# Nitrogen regulatory protein P-II from Vibrionaceae: a minibinder notebook

The target is nitrogen regulatory protein P-II from Vibrionaceae, possibly one domain of it.

Target sequence: MYSKITVIFNPIHIENIEKTLQTSGHWCFTLKEVGGRDHSSSTIDKYQLQTLMQLEAYLPSSKKEALTKALLETLNIGGDEETLIAVCPVEELYINGNKLD

Starting binder sequence: NEVAVESDRLQIVVSYREDGRVRRINVWNRPIPLYTAARQARRIADIARANPFDPDRPPPGPGLPPGLSAETVRQFRETFEANGLPVRFRYARN

Backbone model:
């Protein structure tokens, strides 16, 4: 049984997020830059999508609560930046053509 | 109050609370390498957290934002120049 965790977060947290992933296990993940808009307002940036980070990690469902807690703690350090953490069940997962159970 | 620290390739905006402490950091990368932009934004955030905005402080020079000391502005500039980015400042009251 596998789960997917998606995190949208401010780039200032990249190194701490990577440390959190390392100490919680070496799970498969991708990290990419995305353009986004949150509820923040700024007179300087009102017409542009800001740079956010998107993390996607796949892990055994039995470990999803521990990783979610660690990620929330990691992201609680910044200012009022809004973050998103979504946890979804994975129906089927294939790695290198092999289905994982 | 917001201060933009920016070049053509990277914009970092520091938003301040009424008490002068940092409210949030926004990043627009256009681009430079992702980890370089992230480290620059973190350094700007750390400098801003150590140097609260003072609404009674005049600009330290022409074209520079109010509320920040000359040392704070110099540290922001050095952060960009260390990566070869020419820097400019913008300020918005809010």
């Amino acid at each position: 049984m596998y789960s997917k965790i998606t995190v949208i977060f401010n780039p200032i947290h990249i190194e701490n997020i990577e440390k959190t992933l390392q100490t919680s296990g070496h799970w498969c993940f991708t990290l990419k830059e995305v353009g986004g808009r949150d509820h923040s307002s700024s007179t300087i940036d009102k017409y542009q999508l800001q740079t956010l980070m998107q993390l996607e990690a796949y892990l055994p469902s039995s470990k999803k609560e521990a990783l979610t807690k660690a990620l929330l703690e990691t992201l609680n350090i910044g200012g009022d930046e809004e973050t998103l953490i979504a946890v979804c069940p994975v129906e089927e997962l294939y790695i290198n053509g092999n289905k994982l159970d | 109050n917001e201060v933009a620290v920016e070049s053509d390739r990277l914009q970092i905006v520091v938003s301040y609370r009424e008490d002068g402490r940092v409210r949030r950091i926004n990043v627009w990368n256009r681009p430079i390498p992702l980890y370089t932009a992230a480290r620059q934004a973190r350094r700007i955030a750390d400098i801003a957290r150590a140097n609260p905005f003072d609404p009674d402080r005049p600009p330290p020079g022409p074209g520079l934002p109010p509320g920040l000391s000359a040392e704070t502005v110099r540290q922001f500039r050095e952060t960009f120049e260390a990566n070869g980015l020419p820097v400019r400042f913008r300020y918005a009251r809010n």

The structures are computed, and the binding outcomes were read from how those predicted structures scored at the interface; nothing here was measured.

## Strand 3 and the loop after it

Design 1 carried N29→H/R30→Y. Entry: N29→H/R30→Y, binder against the target, a predicted regression from the parent sequence (the best design so far), which stayed in place. In the parent, N29 sat on strand 3, where its side chain hydrogen-bonded to target E33 and its backbone to target T51. R30, in the following loop, hydrogen-bonded to target Q48. The new model placed neither H29 nor Y30 reliably enough to read contacts. Losing the N29 or R30 contacts may have hurt, but the pair cannot be separated here.

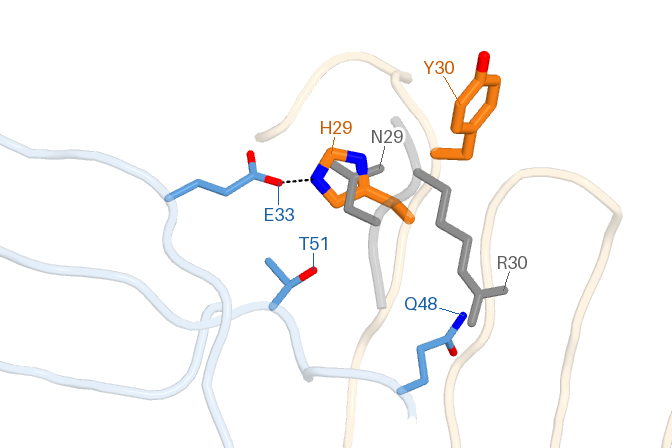
Close-up of N29→H/R30→Y with target residues E33, Q48 and T51; the old side chains are gray, the new ones orange and the target's residues blue. Only one of the repeated predictions is pictured each time, with dashes for its possible hydrogen bonds; the text counts only contacts that most of the models share.

Design 2 carried R24→Y, also on strand 3. The binder bearing it was predicted to stick to the target about as well as the parent sequence, which was kept. R24 had packed against target S40 and E81, and its side chain hydrogen-bonded to the backbone of S41. Y24 packed against S40 and S41 and hydrogen-bonded to the backbone of S41 and S42. Tyrosine is both aromatic and polar, which probably let it replace one set of contacts with a similar one.

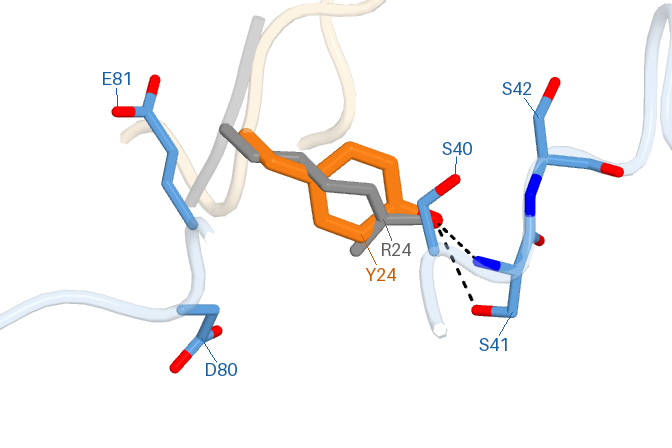
Close-up of R24→Y with target residues S40, S41, S42, D80 and E81.

Design 3 carried W28→R, in the middle of the same strand. Mutant W28→R; target binding enhanced, by prediction, and this became the new parent sequence. W28 had packed on target D45, Q48 and Q50, with one side-chain hydrogen bond to the backbone of L49. R28 packed on D45, Q48 and L49, and its side chain hydrogen-bonded to the backbone of I44, D45 and Q48. The salt bridge between binder R17 and target D80 dropped out of the model. The likely gain is arginine's greater capacity for hydrogen bonding, with its positive charge beside acidic D45.

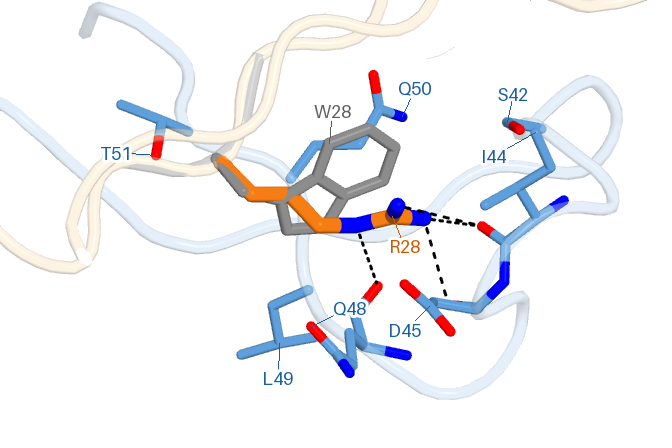
Close-up of W28→R with target residues S42, I44, D45, Q48, L49, Q50 and T51.

## Strand 1 and helix 1

Design 4 carried E2→Y/R39→S. This variant was predicted to lose a great deal of affinity, so the parent sequence stood. E2, on strand 1, had hydrogen-bonded through its side chain to target S42 and T43 and to the backbone of T43 and I44. R39, on helix 1, had formed a salt bridge with target E15. Neither replacement could be placed with confidence. Both mutations removed a charge that had been in use, a plausible cause of the drop, but the two effects remain entangled.

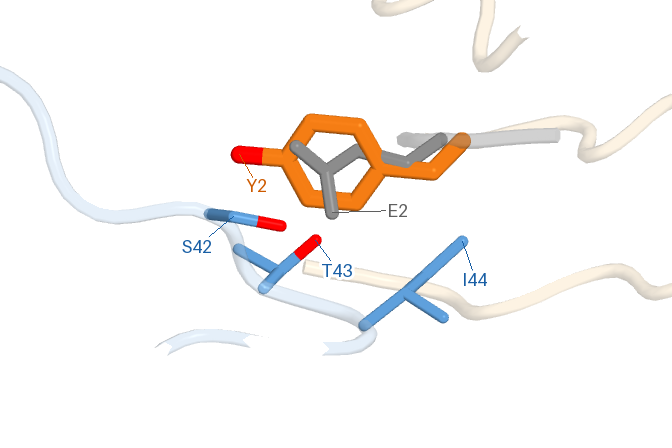
Close-up of E2→Y/R39→S with target residues S42, T43 and I44.

Design 5 carried L34→M, on helix 1. Think of L34→M as a predicted upgrade to binding; it was carried forward as the parent sequence. L34 had packed on target E33 and M53. M34 kept both and added L31 and K32. Elsewhere, N29 regained its hydrogen bond to E33 and binder A38 packed on I14, while R28 lost its packing on L49. Methionine's longer, flexible nonpolar chain probably covers more of this patch than leucine does.

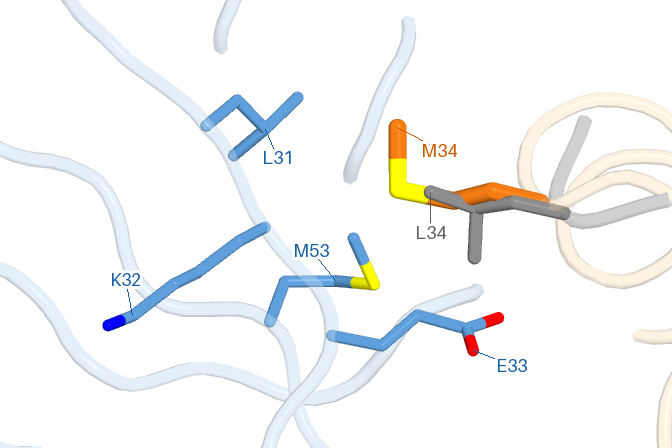
Close-up of L34→M with target residues L31, K32, E33 and M53.

Design 6 carried N29→S/A37→L. Entry: N29→S/A37→L, binder against the target, a large predicted regression from the parent sequence, which was retained. N29 had its hydrogen bonds to target E33 and T51; A37, on helix 1, had no steady contact with the target. The model gave no dependable position for either new side chain. The loss of N29's contacts is the obvious suspect, though this pair alone cannot clear A37→L.

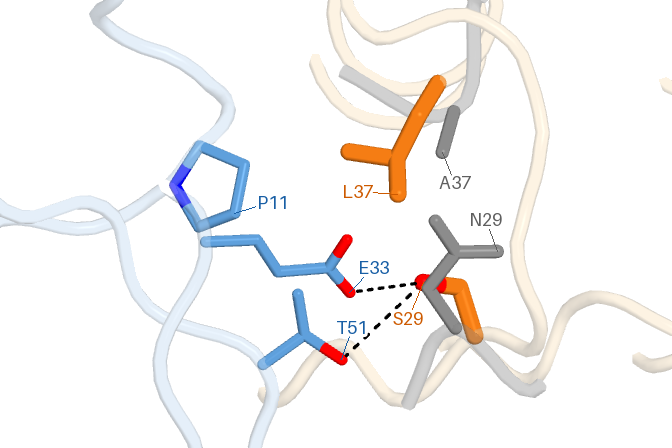
Close-up of N29→S/A37→L with target residues P11, E33 and T51.

Design 7 carried Q40→I, also on helix 1. The binder bearing it was predicted to stick to the target better than the parent sequence, and it became the new parent. Neither Q40 nor I40 held a steady contact with the target, and no other contact was seen to change. The contacts therefore do not explain this gain.

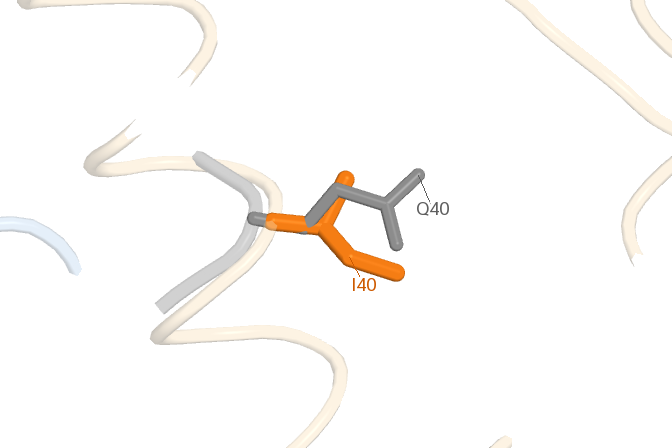
Close-up of Q40→I, with no target residue close enough to be drawn.

## Strands 2, 3 and 4 around target D45

Design 8 carried Q11→N, on strand 2. Mutant Q11→N; target binding diminished, by prediction, and the parent sequence was kept. Q11 had hydrogen-bonded to target D45, whereas N11 only came near it. R28 now formed a salt bridge with D45 but lost its packing there and its side-chain hydrogen bonds to the backbone of I44 and D45. R39 gained a salt bridge with E15. Asparagine has the same amide group on a shorter chain, so lost reach is the likely problem.

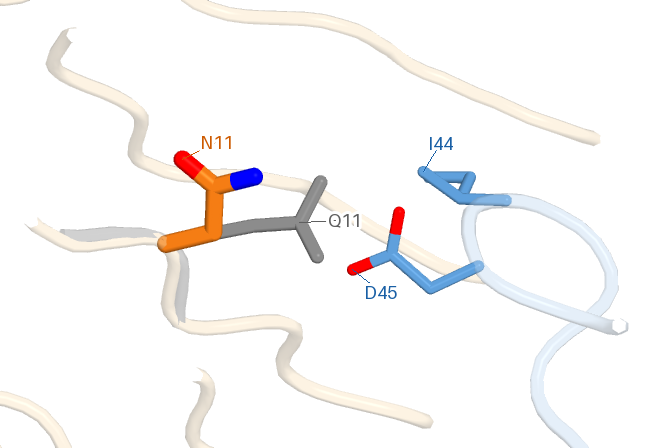
Close-up of Q11→N with target residues I44 and D45.

Design 9 carried N26→R/R90→E, on strands 3 and 4. This variant was predicted to lose affinity, and the parent sequence stayed. N26 had sat close to target S41, S42 and Q50 without firm contact; R26 packed on S42 and formed a salt bridge with D45. R90 had held that salt bridge before, while E90 only approached I44. Around them, E2 lost its hydrogen bond to T43, R30 its bond to Q48, and R28 its bond to the backbone of I44, though R28 gained one to Q48 and A92 packed on T43. One salt bridge to D45 seems to have replaced another, with other contacts lost. The two mutations' shares are unknown.

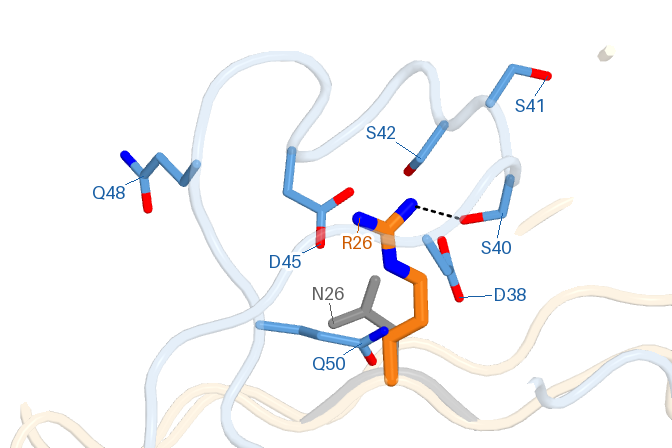
Close-up of N26→R with target residues D38, S40, S41, S42, D45, Q48 and Q50.

Design 10 carried N29→S alone, on strand 3. Think of N29→S as a severe predicted downgrade to binding; the parent sequence was unchanged. S29 kept the backbone hydrogen bond to target T51 and added a side-chain one to the same residue, but lost both the packing on T51 and the hydrogen bond to E33. N26 gained a hydrogen bond to Q50 and R28 packed on L49, while R30 lost its bond to Q48. Serine's shorter side chain probably cannot replace the E33 contact. This mutation alone was enough for a large drop, so design 6 needs no penalty from A37→L, though none is ruled out.

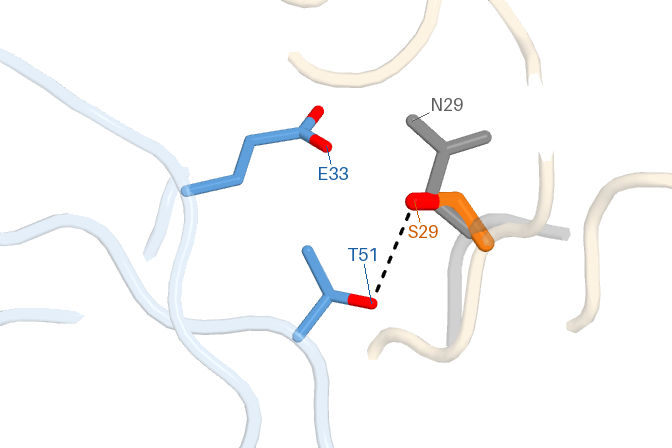
Close-up of N29→S with target residues E33 and T51.

## Helix 1 and the V13 contact

Design 11 carried A41→S, on helix 1. Entry: A41→S, binder against the target, with no real change from the parent sequence predicted; the parent was kept. Both A41 and S41 lay near target I12 without packing firmly on it. E2 gained packing on T43, and the side chain of R24 gained a hydrogen bond to the backbone of S40. Serine is nearly as small as alanine, which probably explains how little changed.

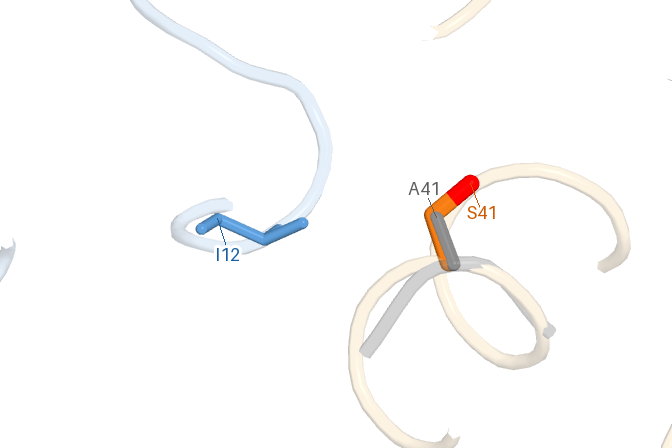
Close-up of A41→S with target residue I12.

Design 12 carried V13→P, on strand 2. The binder bearing it was predicted to stick to the target worse than the parent sequence, which remained in place. V13 had packed on target S42 and I44; P13 kept only S42. M34 also lost its packing on L31 and K32, and binder E6 no longer sat close to the like-charged D45. The lost nonpolar contact with I44 is a reasonable explanation.

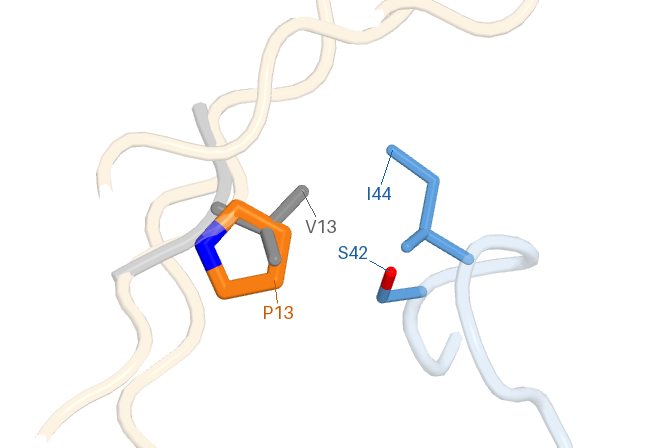
Close-up of V13→P with target residues S42 and I44.

Design 13 carried P31→G/A38→G, in the loop after strand 3 and on helix 1. Mutant P31→G/A38→G; target binding enhanced, by prediction, and this became the parent sequence. Position 31 had no steady target contact before or after. A38 had packed on target P11 and I14, while G38 was merely close to P11, I12 and I14. M34 gained packing on I14 but lost K32, and new salt bridges joined R39 to E15 and R49 to E81. Those charged pairs may outweigh the lost alanine packing, but neither glycine can claim the gain.

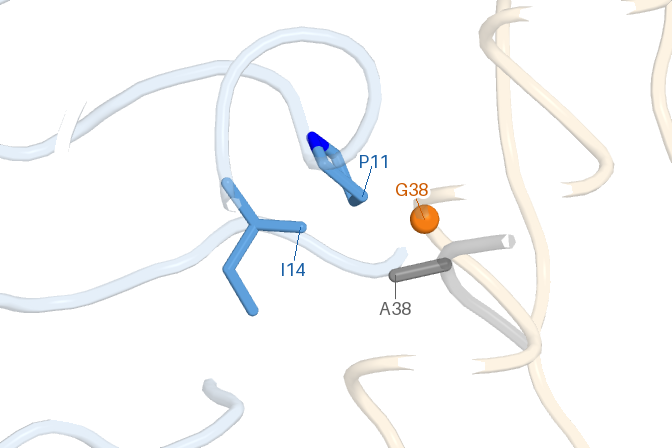
Close-up of A38→G with target residues P11 and I14.

## Strand 3 and helix 1 together

Design 14 carried R28→Y/R42→H, on strand 3 and helix 1. This variant was predicted to lose affinity, and the parent sequence was kept. R28's side-chain hydrogen bonds to the backbone of target I44, D45 and Q48 gave way to Y28 packing on Q48, L49 and Q50. R42 had packed on I12; H42 only came near I12 and N16. Q11 gained a hydrogen bond to Q48, while N26 lost its packing on S42 and Q50. Tyrosine lacks arginine's positive charge, a likely handicap beside D45, but R42→H may share the blame.

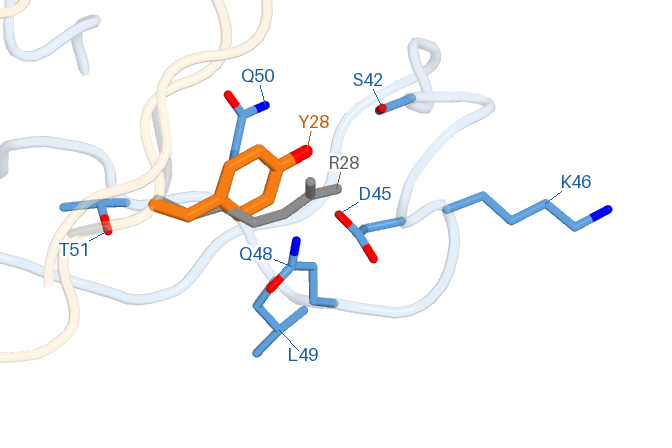
Close-up of R28→Y/R42→H with target residues S42, D45, K46, Q48, L49, Q50 and T51.

Design 15 carried A41→Y, on helix 1. Think of A41→Y as a heavy predicted downgrade to binding; the parent sequence stood. Y41 made more contacts than A41 had, hydrogen-bonding to target N10 and packing on N10, P11 and I12. R24 also gained a salt bridge with D38, and R28 gained contacts with L49. Yet E2 lost its hydrogen bond to S42, V27 its packing on P11, and M34 its packing on I14. The bulk of tyrosine probably disturbed neighbors that the small alanine had left alone.

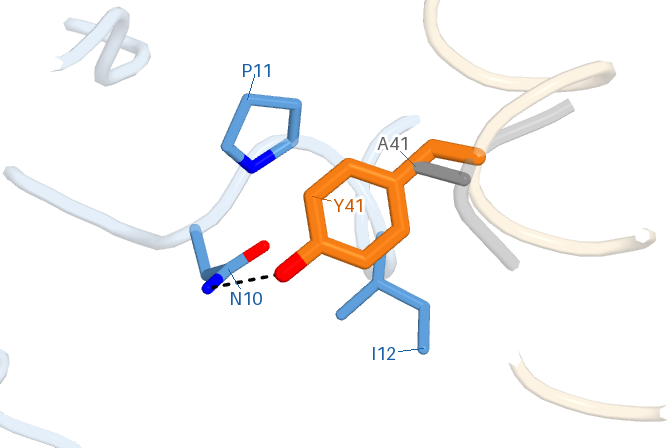
Close-up of A41→Y with target residues N10, P11 and I12.

Design 16 carried R30→I, in the loop after strand 3. Entry: R30→I, binder against the target, with about the same binding predicted as for the parent sequence, which was kept. R30's hydrogen bond to target Q48 disappeared, and I30 made no steady contact. N26 lost its packing on S42 and Q50, and R28 one hydrogen bond to the backbone of I44. The R30 contact apparently contributes little, perhaps because Q48 is uncharged and offers arginine no salt bridge.

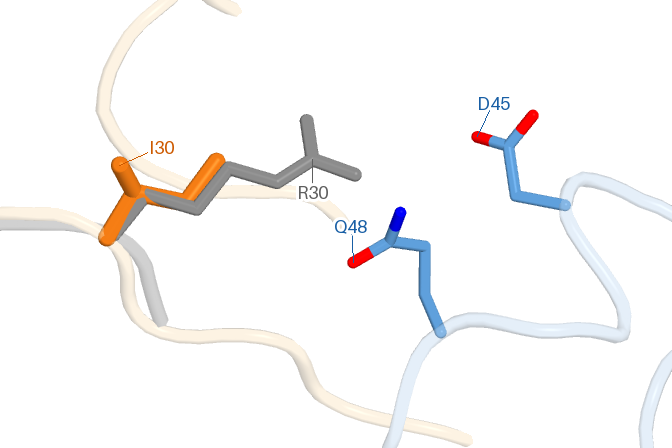
Close-up of R30→I with target residues D45 and Q48.

Design 17 carried R24→K, on strand 3. The binder bearing it was predicted to stick to the target about as well as the parent sequence, which was not replaced. R24 had packed on target S40; K24 instead formed a salt bridge with D38. E2 lost its hydrogen bond to T43, and N26 its packing on S42 and Q50. Lysine keeps the positive charge, so a new charged contact may have balanced the losses.

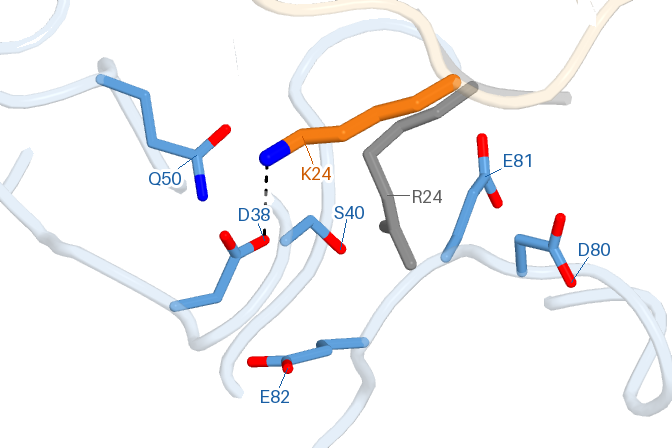
Close-up of R24→K with target residues D38, S40, Q50, D80, E81 and E82.

The best design overall was therefore the parent sequence set by design 13, carrying W28→R, L34→M, Q40→I and P31→G/A38→G. It was predicted to bind far better than the starting sequence.

Final binder sequence: NEVAVESDRLQIVVSYREDGRVRRINVRNRGIPMYTAGRIARRIADIARANPFDPDRPPPGPGLPPGLSAETVRQFRETFEANGLPVRFRYARN

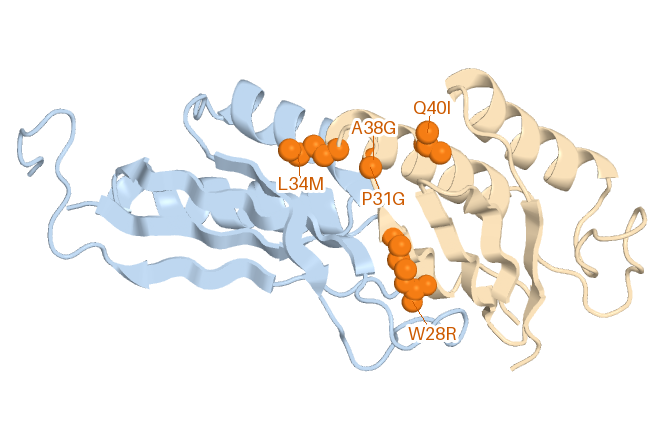
The whole final complex, with the target in pale blue, the binder in pale orange and the side chains that differ from the start as orange spheres.

## What this target wants from a binder

The predictions favor a polar strand 3 set against the target's 44 to 51 stretch. Position 29 should stay asparagine, which reaches E33 while its backbone bonds to T51; serine alone was costly, and histidine fared poorly in a pair. Position 28 favors arginine over tryptophan, with tyrosine also falling short, though only alongside R42→H. Q11 supports the same region by reaching D45, and shortening it is best avoided.

Nonpolar contacts matter at two other places. Position 13 favors valine, which packs on I44, over proline. Position 34 favors methionine, which spreads across L31, E33, M53 and I14. Position 41 should stay small, since serine was tolerated and tyrosine was not.

The target's acidic residues suit positive partners: in the final model, R39 pairs with E15, R49 with E81, R90 with D45 and R17 with D80. R39 and R90 were replaced only in pairs, so their separate value is unproven, as is that of E2, which bonds around S42 to I44. Positions 24 and 30 look more forgiving: tyrosine and lysine were neutral at 24, as was isoleucine at 30. Isoleucine at 40 and the glycines at 31 and 38 are worth keeping, though the contacts don't explain the first and the glycines were tested only together.

The broader lesson is that added contacts do not guarantee a better prediction. Y41 gained several and still did badly, so a new side chain should be judged by what it does to its neighbors too.